# Designing a minibinder for a DUF1795 domain-containing protein from Branchiibius

Target sequence: MGLMRRAGGAAVAAALSIAVLTGCSSGTSTTSGTSGTATTSTTAVPTPVTTTATGASVYGAYAFVQPAAWVVDAGRQTKGVTTYLKAPQPVSGVIPTFTVATSTVTPVPTLDDLATQGAITARQRGATVTNVADRIIGGEPAQGYVVTSSTPKTGTTGTQALSQTQYFVIHGGTIYVTTFTSSPASAPSLKATQDAILGSWSWTAP

Starting binder: MEEEKKEYEELEKKLEKLLKEVLKDDDDPQYFQFILQELYNIILLFFFEGKKKPKEIFEILEEKFLDN

Backbone model:
Amino acid sequence: MGLMRRAGGAAVAAALSIAVLTGCSSGTSTTSGTSGTATTSTTAVPTPVTTTATGASVYGAYAFVQPAAWVVDAGRQTKGVTTYLKAPQPVSGVIPTFTVATSTVTPVPTLDDLATQGAITARQRGATVTNVADRIIGGEPAQGYVVTSSTPKTGTTGTQALSQTQYFVIHGGTIYVTTFTSSPASAPSLKATQDAILGSWSWTAP
Amino acid sequence: MEEEKKEYEELEKKLEKLLKEVLKDDDDPQYFQFILQELYNIILLFFFEGKKKPKEIFEILEEKFLDN
């Protein structure tokens, strides 16, 4: 029993890691058509976001106060990526972003399982994972970590370090993953911005 | 073994196509890294639960990243 589970899990993880991460994640050198292009990013067109009387921006089941001058990148929002916000300017070479991914799965995992799996998958992709204090988001417990990784720079052969603070929070049976992305150098100075977003969080639907 | 290997090779091709459809002509490395991270997290979480087949996981990924 245990051996067959291990063998099955290892085979799937190995195949997906080889096919997806090796070809796409470690560099910009080239492969199948999407990775490694030197073409500049598509310019985001701001999309109107519904706001509440208190100035919070509504993203379906949740709302929070959007940082001044940050814009929605509507082309990157989908059913499962319900928030994609970006700052107007780079800070230390990285345009800061705030994203929310949503998933439903049955049975609903615990926060500890989600944070443990998330850390494992980040480490398997070669990232460094460090601890972050638990917090409250919209009155719900949240657990998370910081992922530090490198990604190619647009238009160069160099790389850019990224710092991503992720939190998992469960509300109404839905899993929300918040990610605040910046450079490692700017992450301390941008913590207040992340804290303001997460501290203003409210749920709009049951 | 040979059947399982073919199934994963087919899934790999479908995932490459999905990634291309999500990214289109967007070459932003931060967005690419974000999509890969979310894609990998979903696949490993559902697969390690042992309850979903690759086809079902792929349908969830399509819904998550391609549906509005």

All structures and outcomes here are computed predictions, not experimental measurements.

## The Arg76 and Arg125 regions of the target

Problem: What happens with K20T+D26Q, in the binder's first helix and the following loop?

Solution: The mutant ranks lower than its parent, the starting binder, which is kept. No reliable binding pose emerges. Binder Lys20 has no stable contact in the parent, but Asp26 forms a salt bridge with target Arg76. Neutral glutamine cannot supply that charge pairing, a plausible cause of the decline.

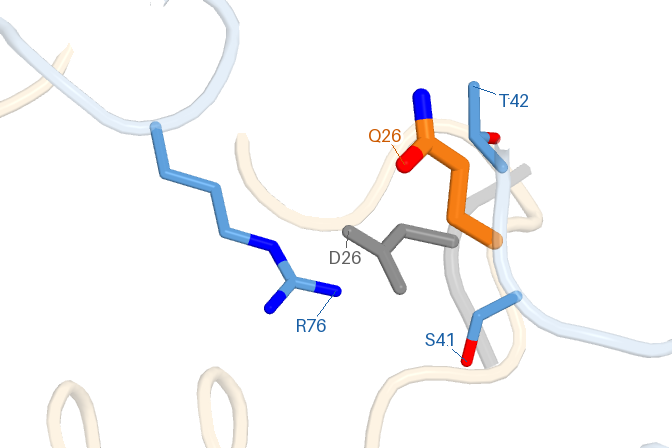
D26Q near target Ser41, Thr42 and Arg76, with the mutant laid onto the parent's pose, the old side chain gray, the new one orange and target residues blue. These views use one predicted model apiece and draw its polar contacts as dashes; the text counts only contacts that most of the models share.

Problem: How does E16F+Y31F+Y40V, spanning helices 1 and 2, compare?

Solution: It ranks about level, and the parent stays. Binder Phe16 finds new contacts with target Ile18 and Ala19, while Phe31 rests against target Arg76 and Tyr84 just as tyrosine does. The smaller Val40 keeps target Thr121 but trades Arg125 for Leu16. Gains and losses may cancel.

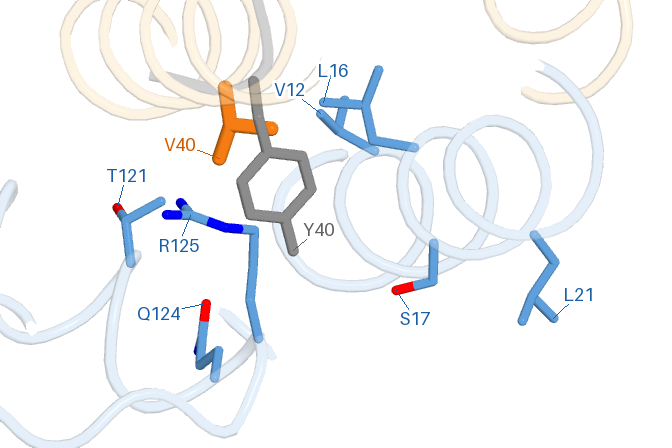
Y40V with target residues including Leu16, Thr121 and Arg125.

Problem: What is the effect of Y40H+E49K, both in helix 2?

Solution: This is a far better predicted binder and becomes the parent. His40 preserves the tyrosine's packing against target Thr121 and Arg125 and adds a hydrogen bond to Arg125. Whereas Glu49 only grazes target Val105, Lys49 lies against target Pro109 and forms a salt bridge with Asp113, so a positive charge seems to suit this acidic spot. The binder also resettles, letting its Gln33 hydrogen-bond to target Ser149 and Thr151. The two mutations' shares cannot be separated.

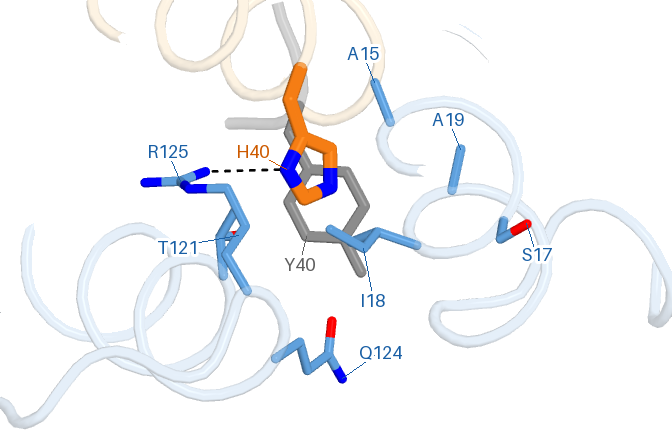
Y40H with target residues including Thr121, Gln124 and Arg125.

## Helix 2 and the target's strands

Problem: How does Q33N+L45I, also in helix 2, fare?

Solution: It comes out behind in the prediction, so Y40H+E49K remains the parent. Asparagine has the same amide as glutamine on a shorter arm, and Asn33 apparently cannot reach far enough to keep the hydrogen bonds to target Ser149 and Thr151. Position 45 stays hydrophobic but exchanges target Val105 for Leu114.

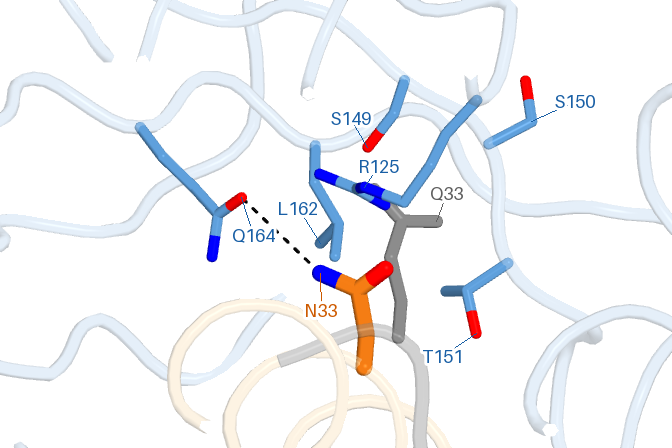
Q33N with target residues including Ser149, Thr151 and Gln164.

Problem: What follows from L11M+F34M, in helices 1 and 2?

Solution: The pair is expected to reduce affinity and is dropped. Binder Leu11 has only a marginal contact to lose, with target Leu16. Phe34, however, covers target Val81, Tyr84 and Thr99, and Met34 no longer reaches Thr99. A flexible chain probably fills this surface less well than a flat ring.

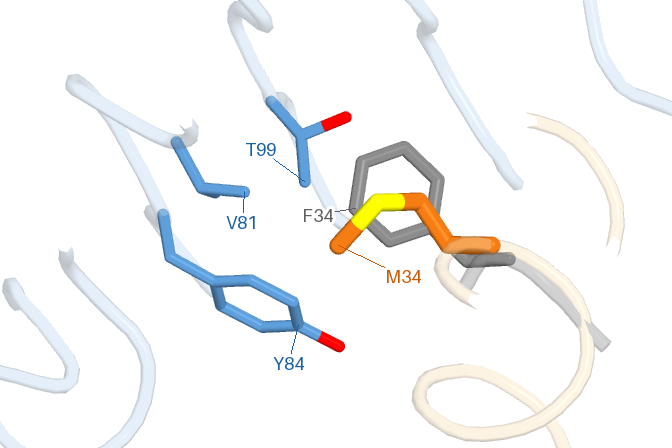
F34M with target Val81, Tyr84 and Thr99, the parent laid onto the mutant's pose.

Problem: Where does Q37L+E63K, in helices 2 and 3, rank?

Solution: Far lower, and the parent is unchanged. Binder Gln37 leans on target Arg125 and hydrogen-bonds to Gln164. Leu37 touches target Gln166 instead, placing a nonpolar side chain among polar groups, and binder Gln33 loses its hydrogen bonds too. Lys63 gives up the glutamate's faint contact with target Lys79, possibly because like charges repel.

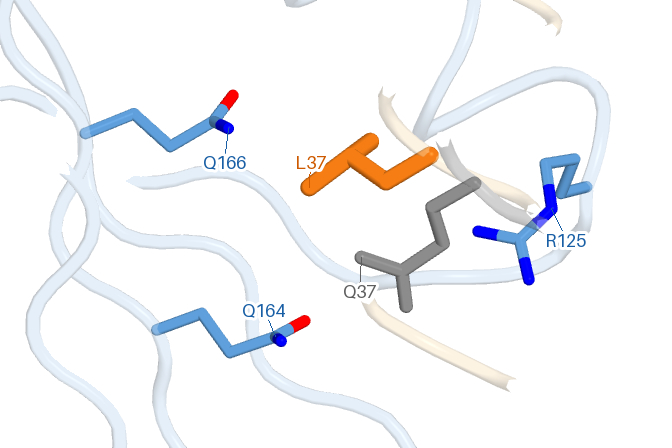
Q37L with target Arg125, Gln164 and Gln166.

## The binder's loops and flanking helices

Problem: What does E16D+D27P, in helix 1 and the first loop, do?

Solution: The mutant ranks worse and is set aside. Its mutated side chains offer little explanation: position 16 makes no lasting contact either way, and position 27 merely brushes target Thr154 in both designs. The effect may be indirect, since the binder moves and its Gln37 switches hydrogen-bond partner from target Gln164 to Gln166.

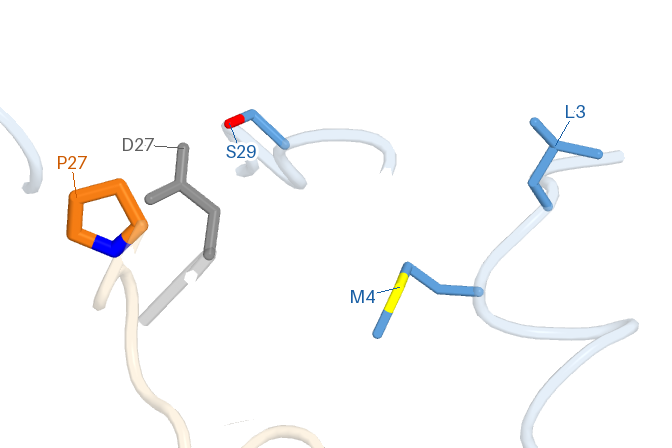
D27P with target Leu3, Met4 and Ser29.

Problem: How does F46R+F47M+E63L, in helices 2 and 3, compare?

Solution: It is a much poorer predicted binder, with no dependable pose, and is discarded. In the parent, Phe46 sits against target Thr104 and Val105, Phe47 has no persistent partner, and Glu63 just reaches target Lys79. Putting charged arginine against the valine may be costly, though the other mutations could contribute.

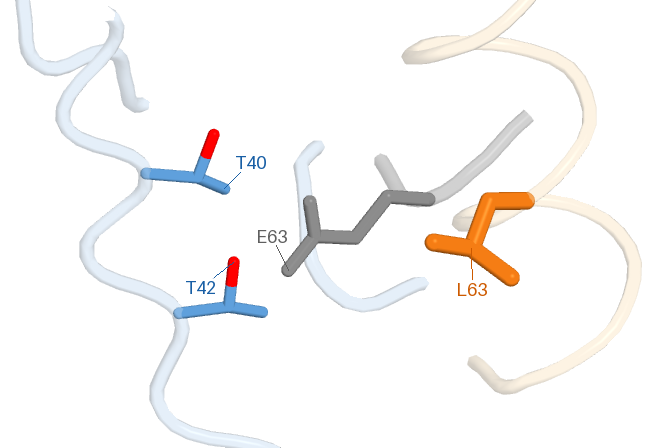
E63L near target Thr40 and Thr42, with the mutant laid onto the parent's pose.

Problem: What happens with E12W+K24N+K51P, in helix 1 and both connecting loops?

Solution: The mutant falls far behind in the prediction, and the parent stands. The binder cannot be placed with confidence. Of the original residues, only Glu12 has a steady contact, with target Leu16. Bulky tryptophan or a backbone-restricting proline might disturb the binder's shape, but the contacts do not settle this.

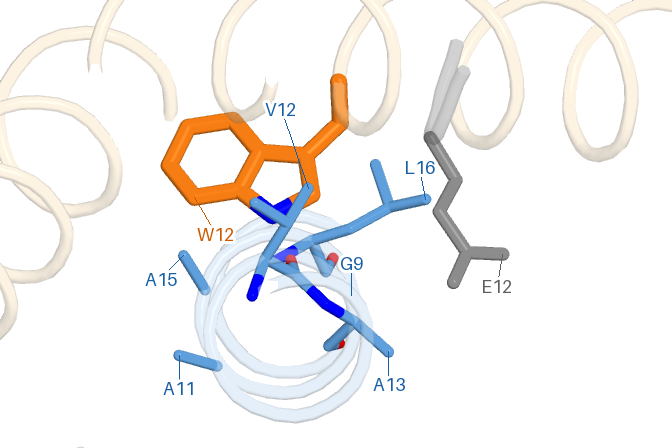
E12W near target residues including Val12, Ala15 and Leu16, with the mutant laid onto the parent's pose.

Problem: What is the outcome of K24Y+D25E+K52N, all in loops?

Solution: This mutant ranks far worse and is not kept. Its pose is uncertain, although none of the replaced residues engages the target consistently, so lost contacts cannot explain the result. These loop residues may instead help position the helices and the neighboring binder Asp26.

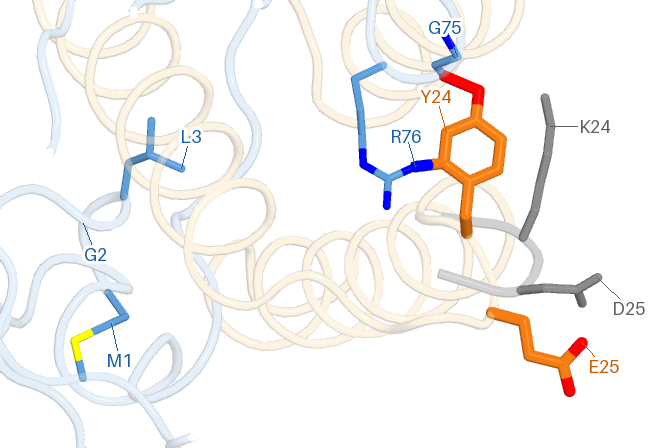
D25E+K24Y with target residues including Leu3, Gly75 and Arg76.

Problem: How does P29D+H40Y, at the start and middle of helix 2, fare?

Solution: It is expected to reduce affinity, so Pro29 and His40 stay. Binder Pro29 nestles against target Pro152 and Thr154, with a backbone hydrogen bond to Thr151. Asp29 hydrogen-bonds to Thr154 but loses the other partners. The restored Tyr40 keeps target Thr121 and Arg125 and reaches Ala11, Ala15 and Ile18, yet lacks histidine's hydrogen bond to Arg125. Binder Gln37 also loses its bond to target Gln164. The new contacts apparently do not compensate.

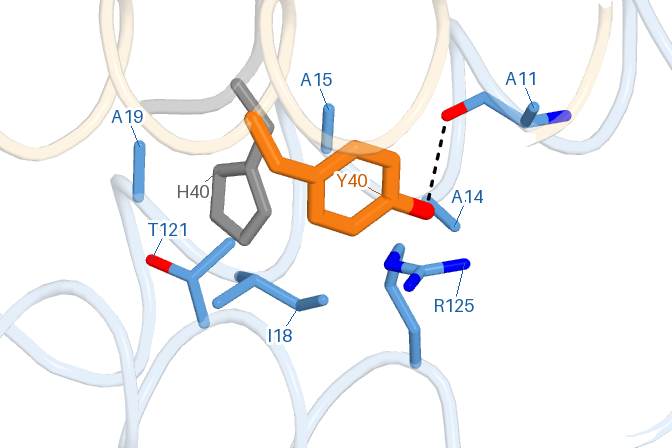
H40Y with target residues including Ala11, Thr121 and Arg125.

Problem: What does L19F+D26E+F48K, in helix 1, the first loop and helix 2, do?

Solution: It ranks much lower, yields no trustworthy pose and is dropped. Glu26 keeps the charge that pairs with target Arg76 but holds it farther out. Together with D26Q, this suggests that aspartate's short reach matters, though neither mutation is tested alone. Binder Leu19 has no stable target contact and Phe48 only skims target Gln117, so replacing them might instead upset the binder's own packing.

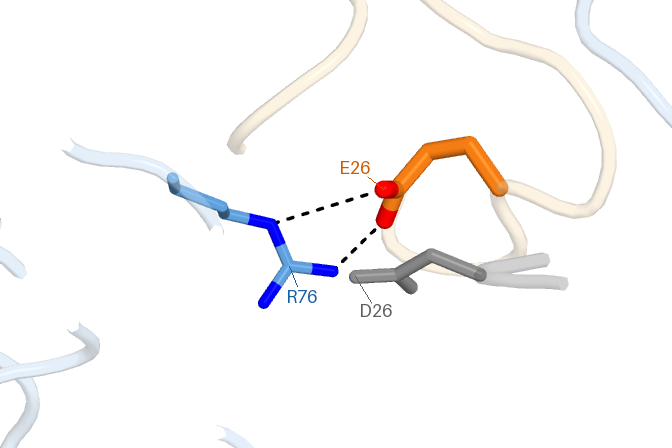
D26E with target Arg76.

Problem: How does D28M+N41Q, in the first loop and helix 2, compare?

Solution: The prediction puts it far behind, and the parent is retained. Met28 still touches target Arg76 but cannot form the aspartate's salt bridge. Gln41 settles against target Gly118 and Thr121, whereas Asn41 hardly reaches Thr121 and Arg125. The binder adopts a different pose, perhaps because a charged anchor is gone.

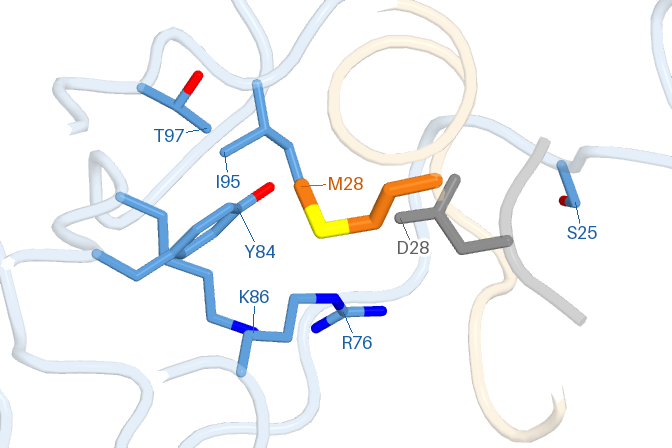
D28M with target residues including Arg76, Tyr84 and Ile95.

## Along helix 2 toward the target's Val105 loop

Problem: What is the effect of F34Y+N41F+L44A, all in helix 2?

Solution: The combination is expected to enhance affinity and becomes the parent. Tyr34 keeps the ring against target Val81, Tyr84 and Thr99 and adds a hydrogen bond to Thr99. Phe41 replaces asparagine's faint contacts with packing against target Gln117, Gly118 and Phe168. Position 44 moves from target Thr121 to Gln117, and its smaller alanine may leave room for the new ring. Binder Glu38 also gains a hydrogen bond to target Gln166. Credit belongs to the set as a whole.

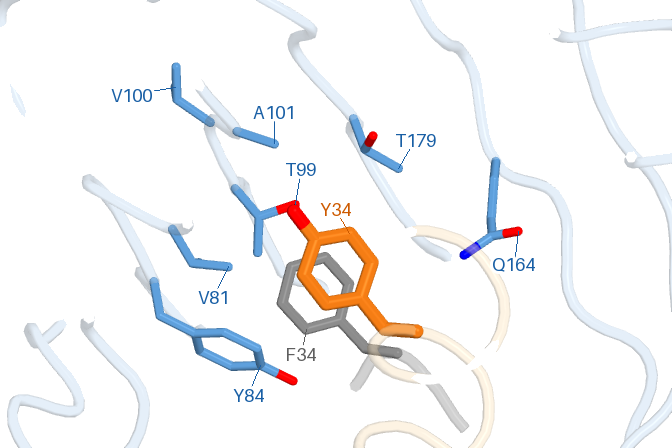
F34Y with target residues including Val81, Tyr84 and Thr99.

Problem: How does I42F+G50L, in the later turns of helix 2, fare?

Solution: The mutant ranks higher, and both mutations are carried forward. Ile42 only grazes target Ser103, while the larger Phe42 rests against it. Gly50, with no side chain, scarcely meets target Val105 and Thr106, whereas Leu50 covers Val105, Pro107 and Pro109, a nonpolar patch that plausibly suits it. With a shift in pose, binder Lys52 hydrogen-bonds to the backbone of target Thr106, and binder Glu63 forms a salt bridge with target Lys79.

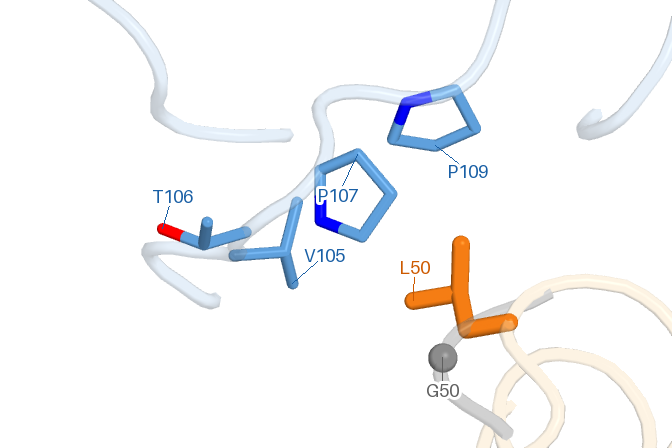
G50L with target Val105, Thr106, Pro107 and Pro109.

## The whole interface

The best design carries F34Y+Y40H+N41F+I42F+L44A+E49K+G50L. It ranks far above the starting binder, and its interface is predicted with confidence.

Final binder: MEEEKKEYEELEKKLEKLLKEVLKDDDDPQYFQYILQELHFFIALFFFKLKKKPKEIFEILEEKFLDN

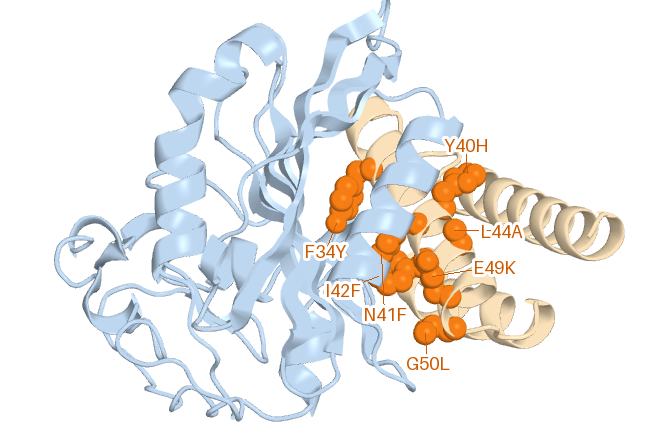
The final complex, with the target pale blue, the binder pale orange and side chains that differ from the start as orange spheres.

The predictions favor a binder whose second helix carries most of the interface, with charge pairs at the edges: Asp26 and Asp28 against target Arg76, Lys49 against target Asp113, and Glu63 against target Lys79.

Between these, they favor aromatic rings: binder Tyr34 over target Val81, Tyr84 and Thr99, Phe41 beside target Phe168, and Phe42 at target Ser103, with a small residue at 44. Binder Phe46 and Leu50 supply hydrophobic cover for the target's Val105 loop, and Pro29 fits against target Pro152. The polar stretch suits binder Gln37 and Glu38, which hydrogen-bond to target Gln164 and Gln166, and His40 beside target Arg125, although histidine's hydrogen bond is absent from the final model.

Mutations always come in groups here, so advice on single positions is inference. The predictions lean against replacing either aspartate at target Arg76, shortening binder Gln33, removing the ring at 34, making 37 nonpolar, or putting a positive charge at 46 or 63. They also favor caution in the binder's loops, even at residues that hardly touch the target.